# Design review: a minibinder for the anaerobic ribonucleoside-triphosphate reductase-activating protein

Target sequence: MRNPKPKEWTAEKFSKGKIADYKPFNFVDGDGVRCSIYVSGCPFACKGCYNKIVQNFNYGVDYTDELEERILNDLAQPYVQGLTLLGGEPFLNTQVLNRLVAKVRERFGDTKDIWSWSGYYWEELLQETDDKLWLLNHIDVLVDGRFELDKLDLNLRFRGSSNQRIIDVKKSLAQGEMVLWLDGKYDDI

Starting binder, 92 residues: MKRRYYIKSFPYPGNGEVFVIAKDNDIYVVLLKKDGEHIPLGSIENPKDPEEVLENIVKSLEKYSKSGKLTAKTLEKILKKLEFEILKEIED

Backbone model:
């Protein structure tokens, strides 16, 4: 497993703007019905990573205006709760994802939420580049932390290992300290 | 309703599944195609008794799905009988 120093990894250096997959309708990648975009590339090299091919920044297809329009149209459906950012590392694909998230916020405001996974921890993201901080400030829920095989727990909601957390981003930023989603009660349901 | 979301699906002939989605007090019937495209077929917004509406649509879809009678025509009849707004014409 690789542990970066603050600002060591940048989307500009790593990202090829590749999309590994788009799932327009599911309910396993966050709360409610989700439109899930899976970006390519992840340099953390976590032991036991579920999707090794998605670690490759060159894997997948280009992000296009057509795909962006499709995502926005799918999000517009009233039964869709929001957008989920997944795949490799969303915070190392900010050229694509910040563009998409800006359009989501412009078109829907806060009526559609945004969830993101990251191999970065909350505390690490606060020390990161402006593009990553922008993305963090425009999402609602962060599932943080690198997958750790020795902490695997199949009963966890939305997480693979017990070191990972589900964070209410807006409350955390407003209070100046990390606040867990549902006050940490997300495994009791 | 205790939950913000209720989601249940039923096999649909050909390539898809029919989902019933209750979100807050609104109920949606959605066709999910094999390729991941989702099509809103019907909705009922803020009915007088959302739990009764949900129970009725679930019972109807379950009955027709289990009997192999869930088709475009029967689905349209179910939605109309239960006073759902038809959002998209159902094709088989």
């Amino acid at each position: 497993m690789r542990n970066p120093k603050p600002k060591e990894w940048t989307a500009e250096k790593f990202s090829k703007g590749k999309i590994a997959d788009y799932k327009p309708f599911n309910f396993v990648d966050g709360d409610g019905v989700r439109c899930s975009i899976y970006v390519s590339g992840c340099p953390f090299a976590c032991k036991g990573c579920y999707n090794k091919i998605v670690q490759n920044f060159n894997y997948g297809v280009d992000y296009t205006d057509e795909l962006e329009e499709r995502i926005l149209n799918d999000l517009a459906q009233p039964y869709v709760q929001g957008l989920t950012l997944l795949g490799g590392e969303p915070f190392l694909n900010t050229q694509v994802l910040n563009r998409l998230v800006a359009k989501v916020r412009e078109r829907f405001g806060d009526t559609k939420d945004i969830w993101s996974w990251s191999g970065y921890y909350w505390e690490e993201l606060l020390q990161e580049t402006d593009d990553k901080l922008w993305l963090l400030n425009h999402i609602d829920v962060l599932v943080d932390g690198r997958f750790e095989l020795d902490k695997l727990d199949l009963n966890l909601r939305f997480r693979g290992s017990s070191n990972q957390r589900i964070i209410d981003v807006k409350k955390s930023l407003a209070q100046g300290e990390m606040v867990l989603w549902l006050d940490g009660k997300y495994d009791d349901i | 309703m205790k939950r913000r979301y209720y989601i249940k699906s039923f096999p649909y002939p050909g390539n898809g599944e029919v989902f019933v989605i209750a979100k807050d007090n609104d109920i949606y019937v959605v066709l999910l195609k094999k390729d991941g495209e989702h099509i809103p077929l019907g909705s009922i917004e803020n009915p007088k008794d959302p739990e009764e509406v949900l129970e009725n649509i679930v019972k109807s879809l379950e009955k027709y799905s289990k009997s192999g009678k869930l088709t475009a025509k029967t689905l349209e009849k179910i939605l109309k009988k239960l006073e759902f707004e038809i959002l998209k014409e159902i094709e088989d």

The target was the anaerobic ribonucleoside-triphosphate reductase-activating protein from the Terrabacteria group. The site lay mostly in loops, around the target's aromatic residues Phe25, Phe27 and Tyr79. The starting binder covered it with side chains from four strands and with Tyr5 from a loop.

Binding was never measured; all structures and outcomes here are computed predictions. Every change was made to the binder, and each design was built on and compared with the baseline, the best design up to that point.

## 1. Tyr28→Phe

Predicted affinity for the Tyr28→Phe variant stayed about the same. On the binder's third strand, either ring lay against target Pro78 and Tyr79, which suggested that the hydroxyl contributed little. The starting design remained the baseline.

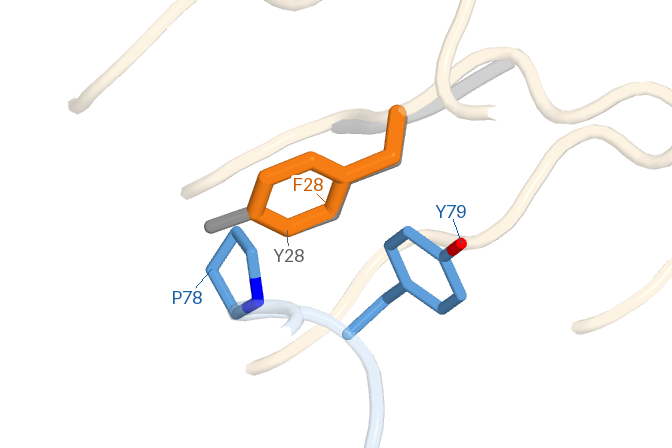
Tyr28→Phe, with the old side chain in gray, the new one in orange, and target Pro78 and Tyr79 in blue. Only one of the repeated predictions is pictured each time, with dashes for its possible hydrogen bonds; the discussion ignores those that don't recur across predictions.

## 2. Asp24→Gly

With Asp24→Gly, the modelled affinity stayed roughly where it was. This loop position had no lasting contact with the target in either form. Its binder neighbor Lys23 left target Tyr79 and approached the like charge of target Lys112, at no apparent net cost. The change was not kept.

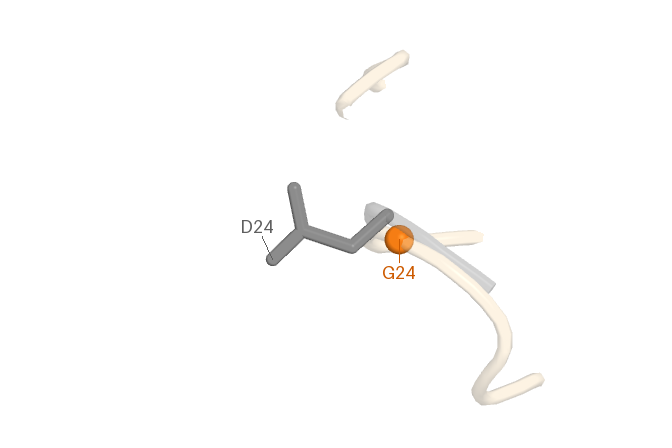
Asp24→Gly, with no target residue near enough to be drawn.

## 3. Tyr28→His, His38→Lys and Pro40→Asn

Placed in the baseline, Tyr28→His, His38→Lys and Pro40→Asn seemed highly unfavorable to predicted binding. All three original residues had touched target Tyr79, and His38, on the binder's fourth strand, had hydrogen-bonded to it and to the backbone of target Pro24. The variant could not be placed reliably, so its contacts were unknown. Disturbing so much around one tyrosine plausibly undid the fit, though no single change could be blamed.

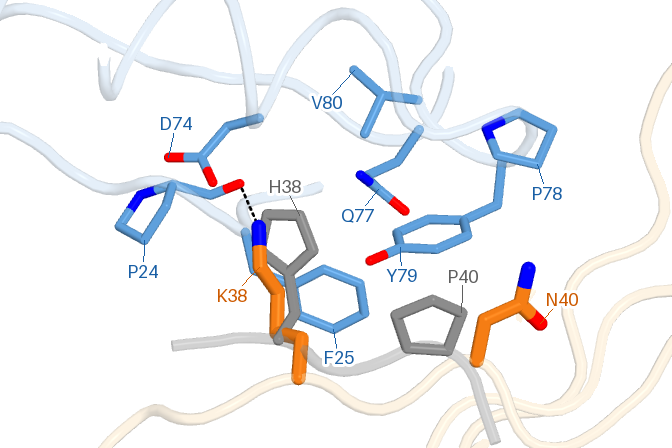
His38→Lys and Pro40→Asn, with target Pro24, Phe25, Asp74, Gln77, Pro78, Tyr79 and Val80.

## 4. Leu32→Val

For predicted binding to the target, Leu32→Val was beneficial. This third-strand position rested on target Phe25 before and after, so the contacts did not explain the gain. Valine's shorter, β-branched side chain suits strands and may have steadied the sheet while preserving the nonpolar contact. This design became the baseline.

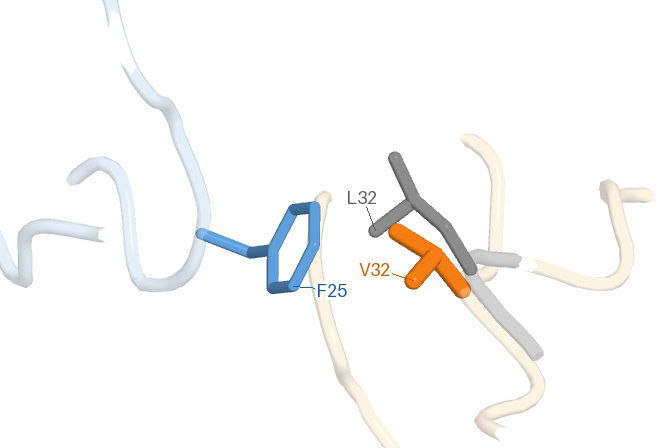
Leu32→Val beside target Phe25.

## 5. Phe19→Tyr, Val32→Glu and Glu37→Phe

Phe19→Tyr, Val32→Glu and Glu37→Phe were predicted to leave the binder holding the target far less tightly. Binder position 19, on the second strand, still met target Phe25 and Phe27, and position 32 still met Phe25, now joined by binder Val30. Position 37 only grazed target Pro24 and Arg70 either way. Setting a hydroxyl and a carboxylate against nonpolar rings may have carried a desolvation cost, but neither was tested alone. The baseline stood.

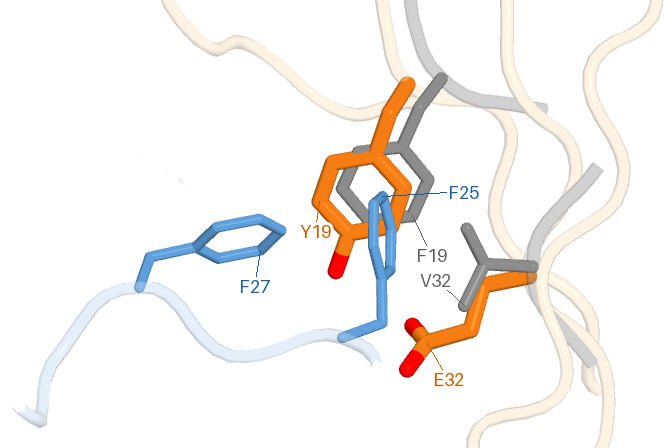
Phe19→Tyr and Val32→Glu, with target Phe25 and Phe27.

## 6. Phe19→Tyr, Val30→Ile and His38→Phe

Phe19→Tyr, Val30→Ile and His38→Phe on the target: a large predicted impairment. Binder Tyr19 reached only target Phe27, Ile30 had no stable contact, and Phe38 kept only target Phe25, without histidine's hydrogen bonds. The binder moved, bringing its Ile27, Val29 and Leu31 onto the target while its Tyr28 and Val32 came away. The new contacts apparently did not make up for the old, and the design was dropped.

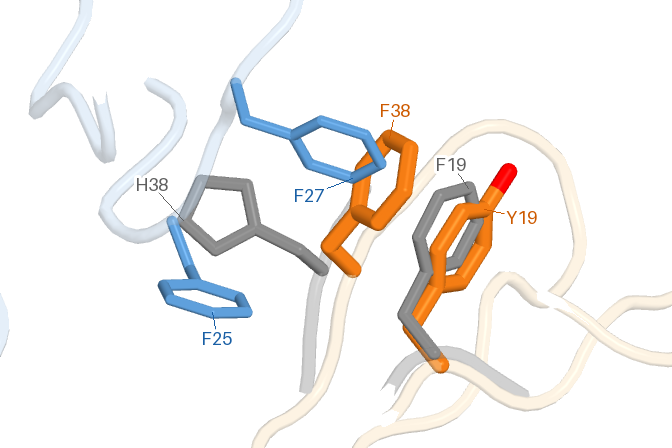
His38→Phe and Phe19→Tyr near target Phe25 and Phe27, with the old binder laid onto the new pose.

## 7. His38→Trp

Predicted affinity for the His38→Trp variant went down sharply. Histidine had fitted among target Pro24, Phe25, Asp74, Gln77 and Tyr79, whereas tryptophan touched only Phe25 and made no hydrogen bond to the target. The binder again shifted, pulling its Phe19 off target Phe25, Ile21 off Tyr79 and Tyr28 off Pro78. The indole was probably too large for histidine's niche, and His38 was retained.

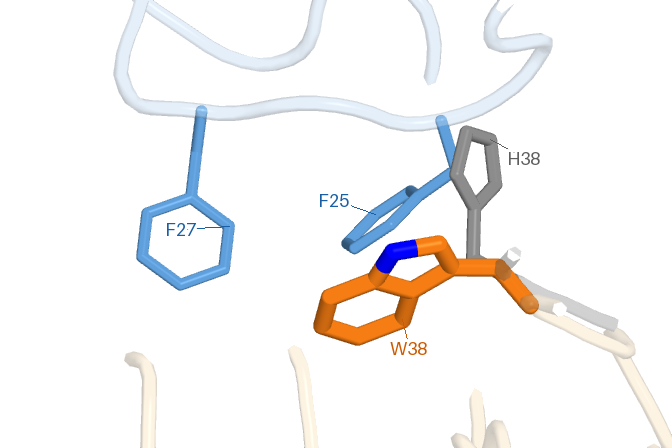
His38→Trp near target Phe25 and Phe27, with the old binder superposed on the new pose.

## 8. Asp26→Thr, Ser67→Ala and Glu85→Lys

With Asp26→Thr, Ser67→Ala and Glu85→Lys, the computed affinity fell. These positions, in the binder's third strand, first helix and a loop respectively, made no persistent target contact before or after. Binder Lys23 even gained a hydrogen bond to the backbone of target Pro78, so the contacts left the loss unexplained. None of the changes was carried forward.

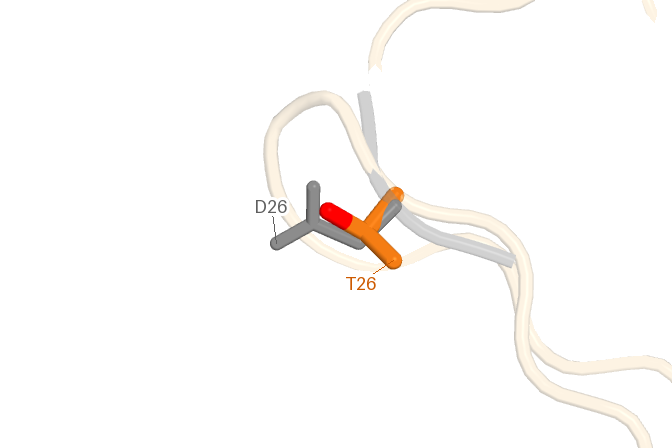
Asp26→Thr, with no target residue within drawing range.

## 9. Tyr5→Val, Phe19→Leu and Val32→Ile

In the baseline, Tyr5→Val, Phe19→Leu and Val32→Ile appeared strongly unfavorable to modelled binding. Binder Tyr5 had lain against target Gly32, Val33 and Gln81 and hydrogen-bonded to the backbone of Tyr79 and Gln81; valine kept none of this. Binder Leu19 held target Phe25 but lost Phe27, while Ile32 stayed on Phe25. Reduced coverage of the site was a likely cause, and the set was rejected.

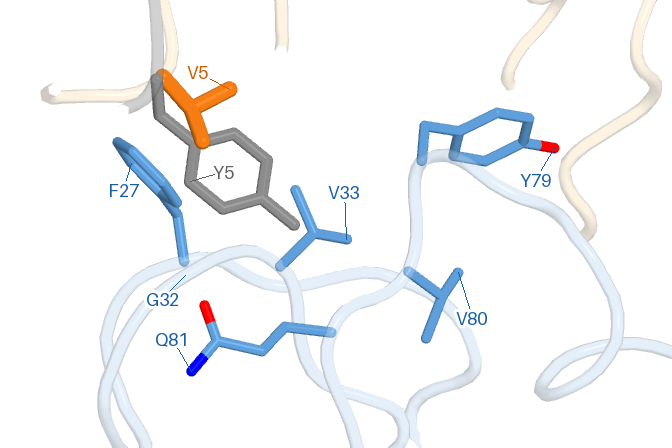
Tyr5→Val, with target Phe27, Gly32, Val33, Tyr79, Val80 and Gln81.

## 10. Tyr28→Leu

For predicted binding, Tyr28→Leu was harmful. Leucine still touched target Tyr79 but no longer reached Pro78. Since phenylalanine had kept both contacts at little cost, the useful feature seemed to be a flat aromatic ring, a good partner for proline. The baseline kept Tyr28.

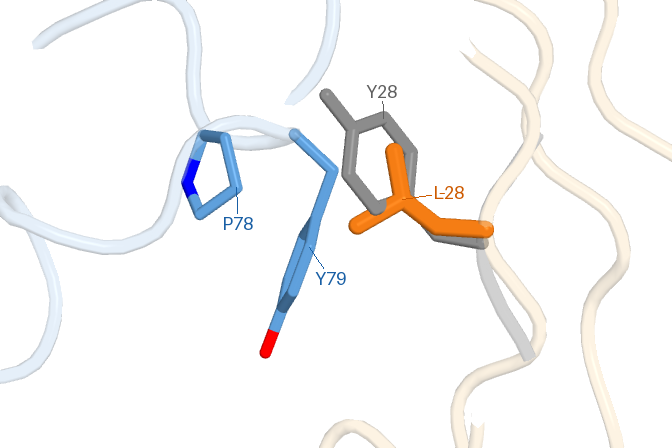
Tyr28→Leu beside target Pro78 and Tyr79.

## 11. Lys23→Ala, Asp35→Tyr and Glu37→Arg

By prediction, Lys23→Ala, Asp35→Tyr and Glu37→Arg left the binder much more weakly bound. Trimming binder Lys23 removed its contact with target Tyr79. Binder positions 35 and 37 had each brushed target Pro24 and Arg70; afterward Tyr35 brushed only Arg70, Arg37 only Pro24, and the binder sat differently. Lost packing or the removal of negative charge near target Arg70 could have contributed. The baseline was unchanged.

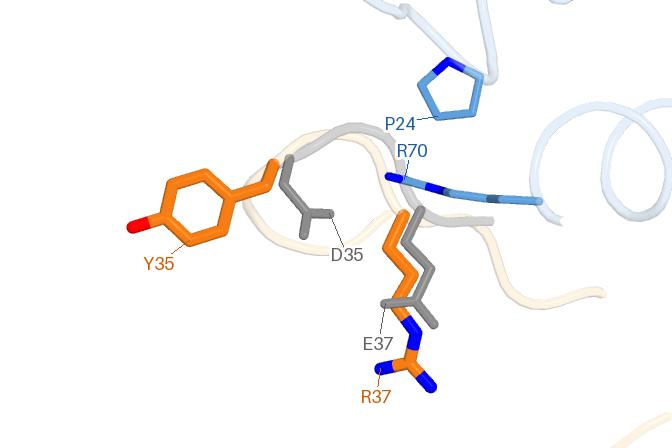
Glu37→Arg and Asp35→Tyr, with target Pro24 and Arg70.

## 12. Val30→Ile

Val30→Ile on the target: a predicted impairment. Both side chains met target Tyr79 from the binder's third strand, so the contacts offered no clear reason. The extra carbon may have crowded a close fit, and valine stayed.

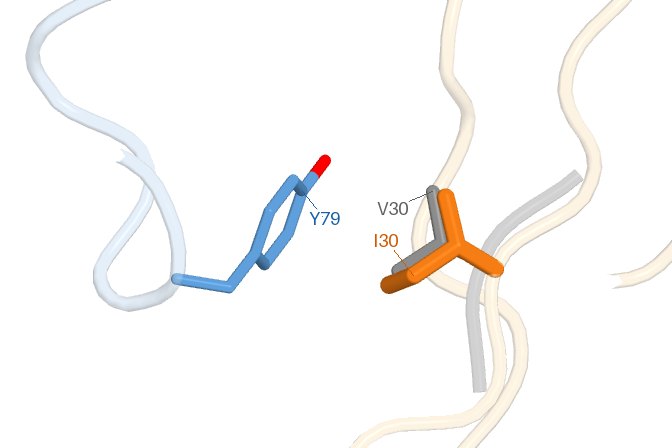
Val30→Ile beside target Tyr79.

## 13. Arg4→Phe, Phe19→Tyr and Val30→Ala

Predicted affinity for the variant with Arg4→Phe, Phe19→Tyr and Val30→Ala went down. Binder position 4 lost a glancing contact with target Gln81, and neighboring Tyr5 lost its hydrogen bond to that residue's backbone. Binder Tyr19 and Ala30 kept their aromatic partners, although alanine offers less surface. This design was set aside like the others containing Tyr19, a change that was never isolated.

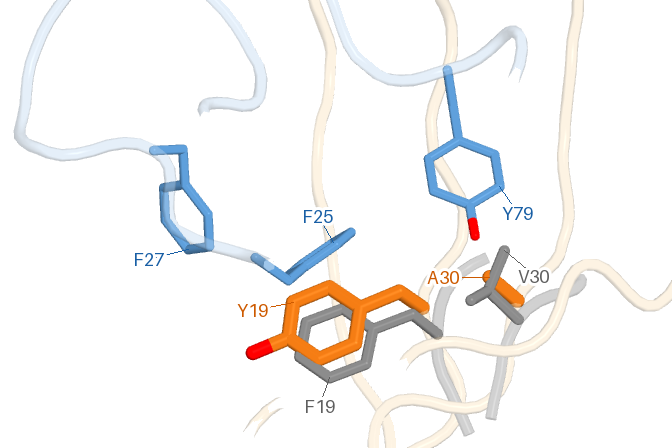
Phe19→Tyr and Val30→Ala, with target Phe25, Phe27 and Tyr79.

## 14. Ile7→Val, Asp35→Tyr and Ile39→Thr

With Ile7→Val, Asp35→Tyr and Ile39→Thr, the expected affinity fell. Position 7, on the binder's first strand, still lay against target Phe27, while positions 35 and 39 remained at the fringe. Replacing the isoleucines reduced nonpolar surface, which may have mattered, but the contacts did not single out a cause. The changes were discarded.

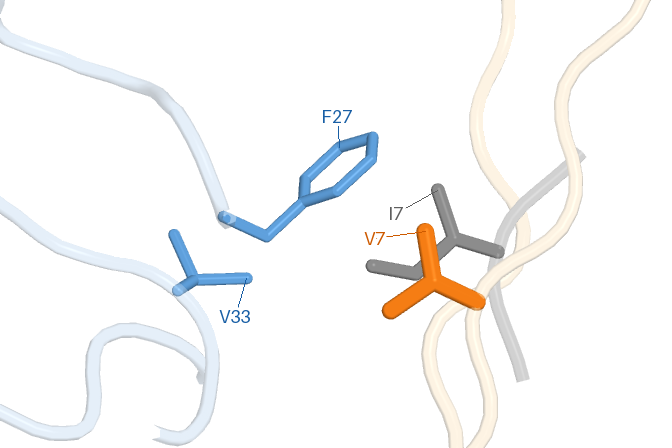
Ile7→Val, with target Phe27 and Val33.

## 15. His38→Asn

His38→Asn, placed in the baseline, seemed very unfavorable to computed binding. Asparagine preserved the backbone hydrogen bond to target Pro24 and the packing with Pro24 and Phe25, but lost Asp74, Gln77 and Tyr79. Binder Pro40 also came off target Gln77, although binder Lys23 gained a backbone hydrogen bond to Pro78. Histidine's value therefore appeared to lie in bridging both target loops, and it was kept.

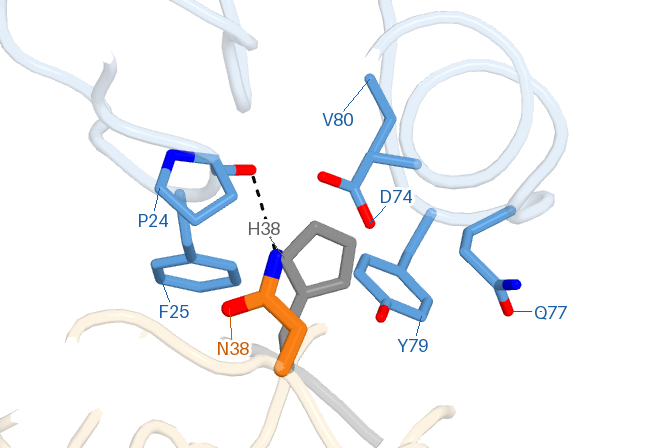
His38→Asn among target Pro24, Phe25, Asp74, Gln77, Tyr79 and Val80.

## 16. Tyr5→His, Ser9→Pro and Glu52→Lys

For modelled binding, the combination of Tyr5→His, Ser9→Pro and Glu52→Lys was beneficial. Where tyrosine had bonded to the target backbone at Tyr79 and Gln81, histidine hydrogen-bonded to target Asp31 and Gln81 and lay against Asp31 and Gly32. Binder Ile7 gained target Gly32 and Val33, and binder Ile21 also reached Val33, perhaps because the smaller ring made room. Binder positions 9 and 52 formed no regular target contact, but indirect effects could not be excluded. All three changes entered the baseline.

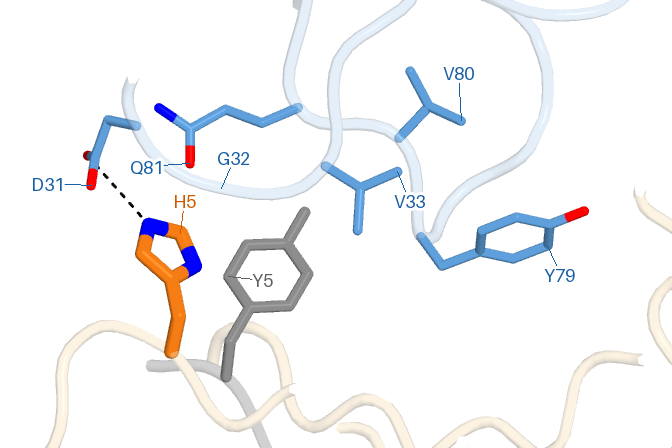
Tyr5→His, with target Asp31, Gly32, Val33, Tyr79, Val80 and Gln81.

## 17. Ile21→Asn

Ile21→Asn was predicted to leave the binder less tightly bound. From the second strand, isoleucine had packed among target Phe25, Val33 and Tyr79; asparagine only skimmed the latter two. Binder Val30 picked up target Phe25, while binder Lys23 lost the baseline's hydrogen bond to the Pro78 backbone. A polar amide probably suited this nonpolar patch poorly, and Ile21 stayed.

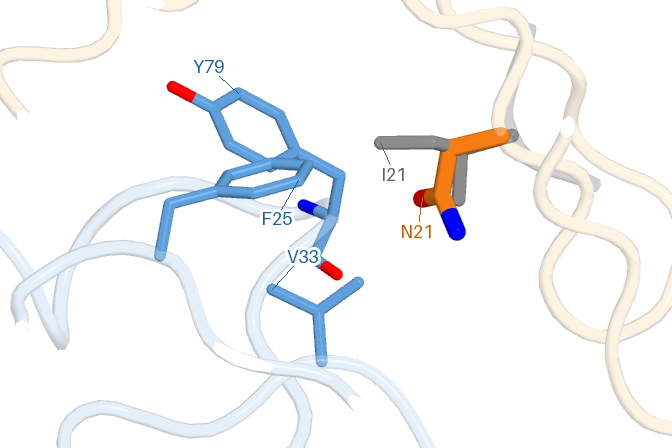
Ile21→Asn, with target Phe25, Val33 and Tyr79.

## 18. Val30→Leu

Val30→Leu on the target: a computed impairment. Leucine kept target Tyr79 and added Phe25, yet the extra contact brought no net benefit. Together with the isoleucine result, this suggested limited room for anything larger than valine. The change was not adopted.

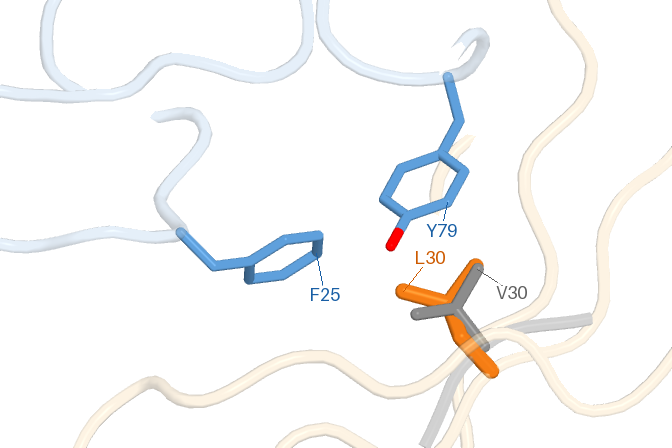
Val30→Leu beside target Phe25 and Tyr79.

## The resulting design and what the target wants

Best design overall: MKRRHYIKPFPYPGNGEVFVIAKDNDIYVVLVKKDGEHIPLGSIENPKDPEKVLENIVKSLEKYSKSGKLTAKTLEKILKKLEFEILKEIED

This design carried Leu32→Val, Tyr5→His, Ser9→Pro and Glu52→Lys, and its predicted binding was far better than that of the starting binder. Its confidently modelled interface also included a salt bridge between binder Arg4 and target Asp31.

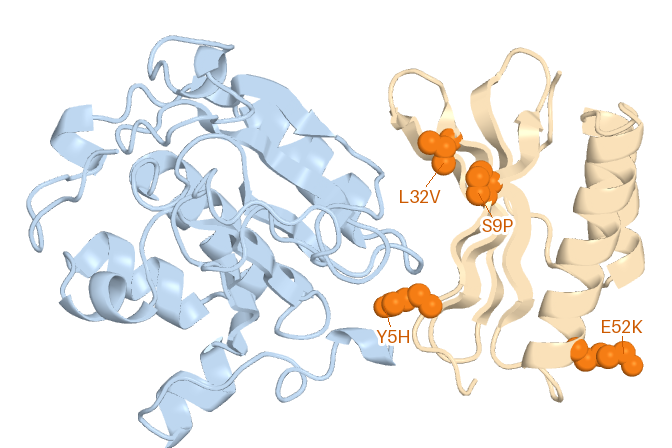
The whole final complex, with the target in pale blue, the binder in pale orange and the side chains that differ from the start as orange spheres.

The predictions favored a largely nonpolar sheet face over target Phe25, Phe27, Val33 and Tyr79, supplied by binder Ile7, Phe19, Ile21, Val30, Val32 and Pro40. Single changes supported a hydrophobic residue at binder position 21, valine at 30, valine over leucine at 32, and either tyrosine or phenylalanine at 28 to cover target Pro78. The strongest preference was for histidine at binder position 38, hydrogen-bonded to both target Pro24 and Tyr79. Near target Asp31 and Gln81, the best design offered polar partners in Arg4, His5 and Lys23, although His5 was tested only alongside Pro9 and Lys52.

The predictions argued against tryptophan or asparagine at binder position 38, larger side chains at 30, leucine at 28 and asparagine at 21. Replacing binder Phe19, putting a charge at 32 or cutting position 5 down to valine also looked unfavorable, but only in combination with other changes.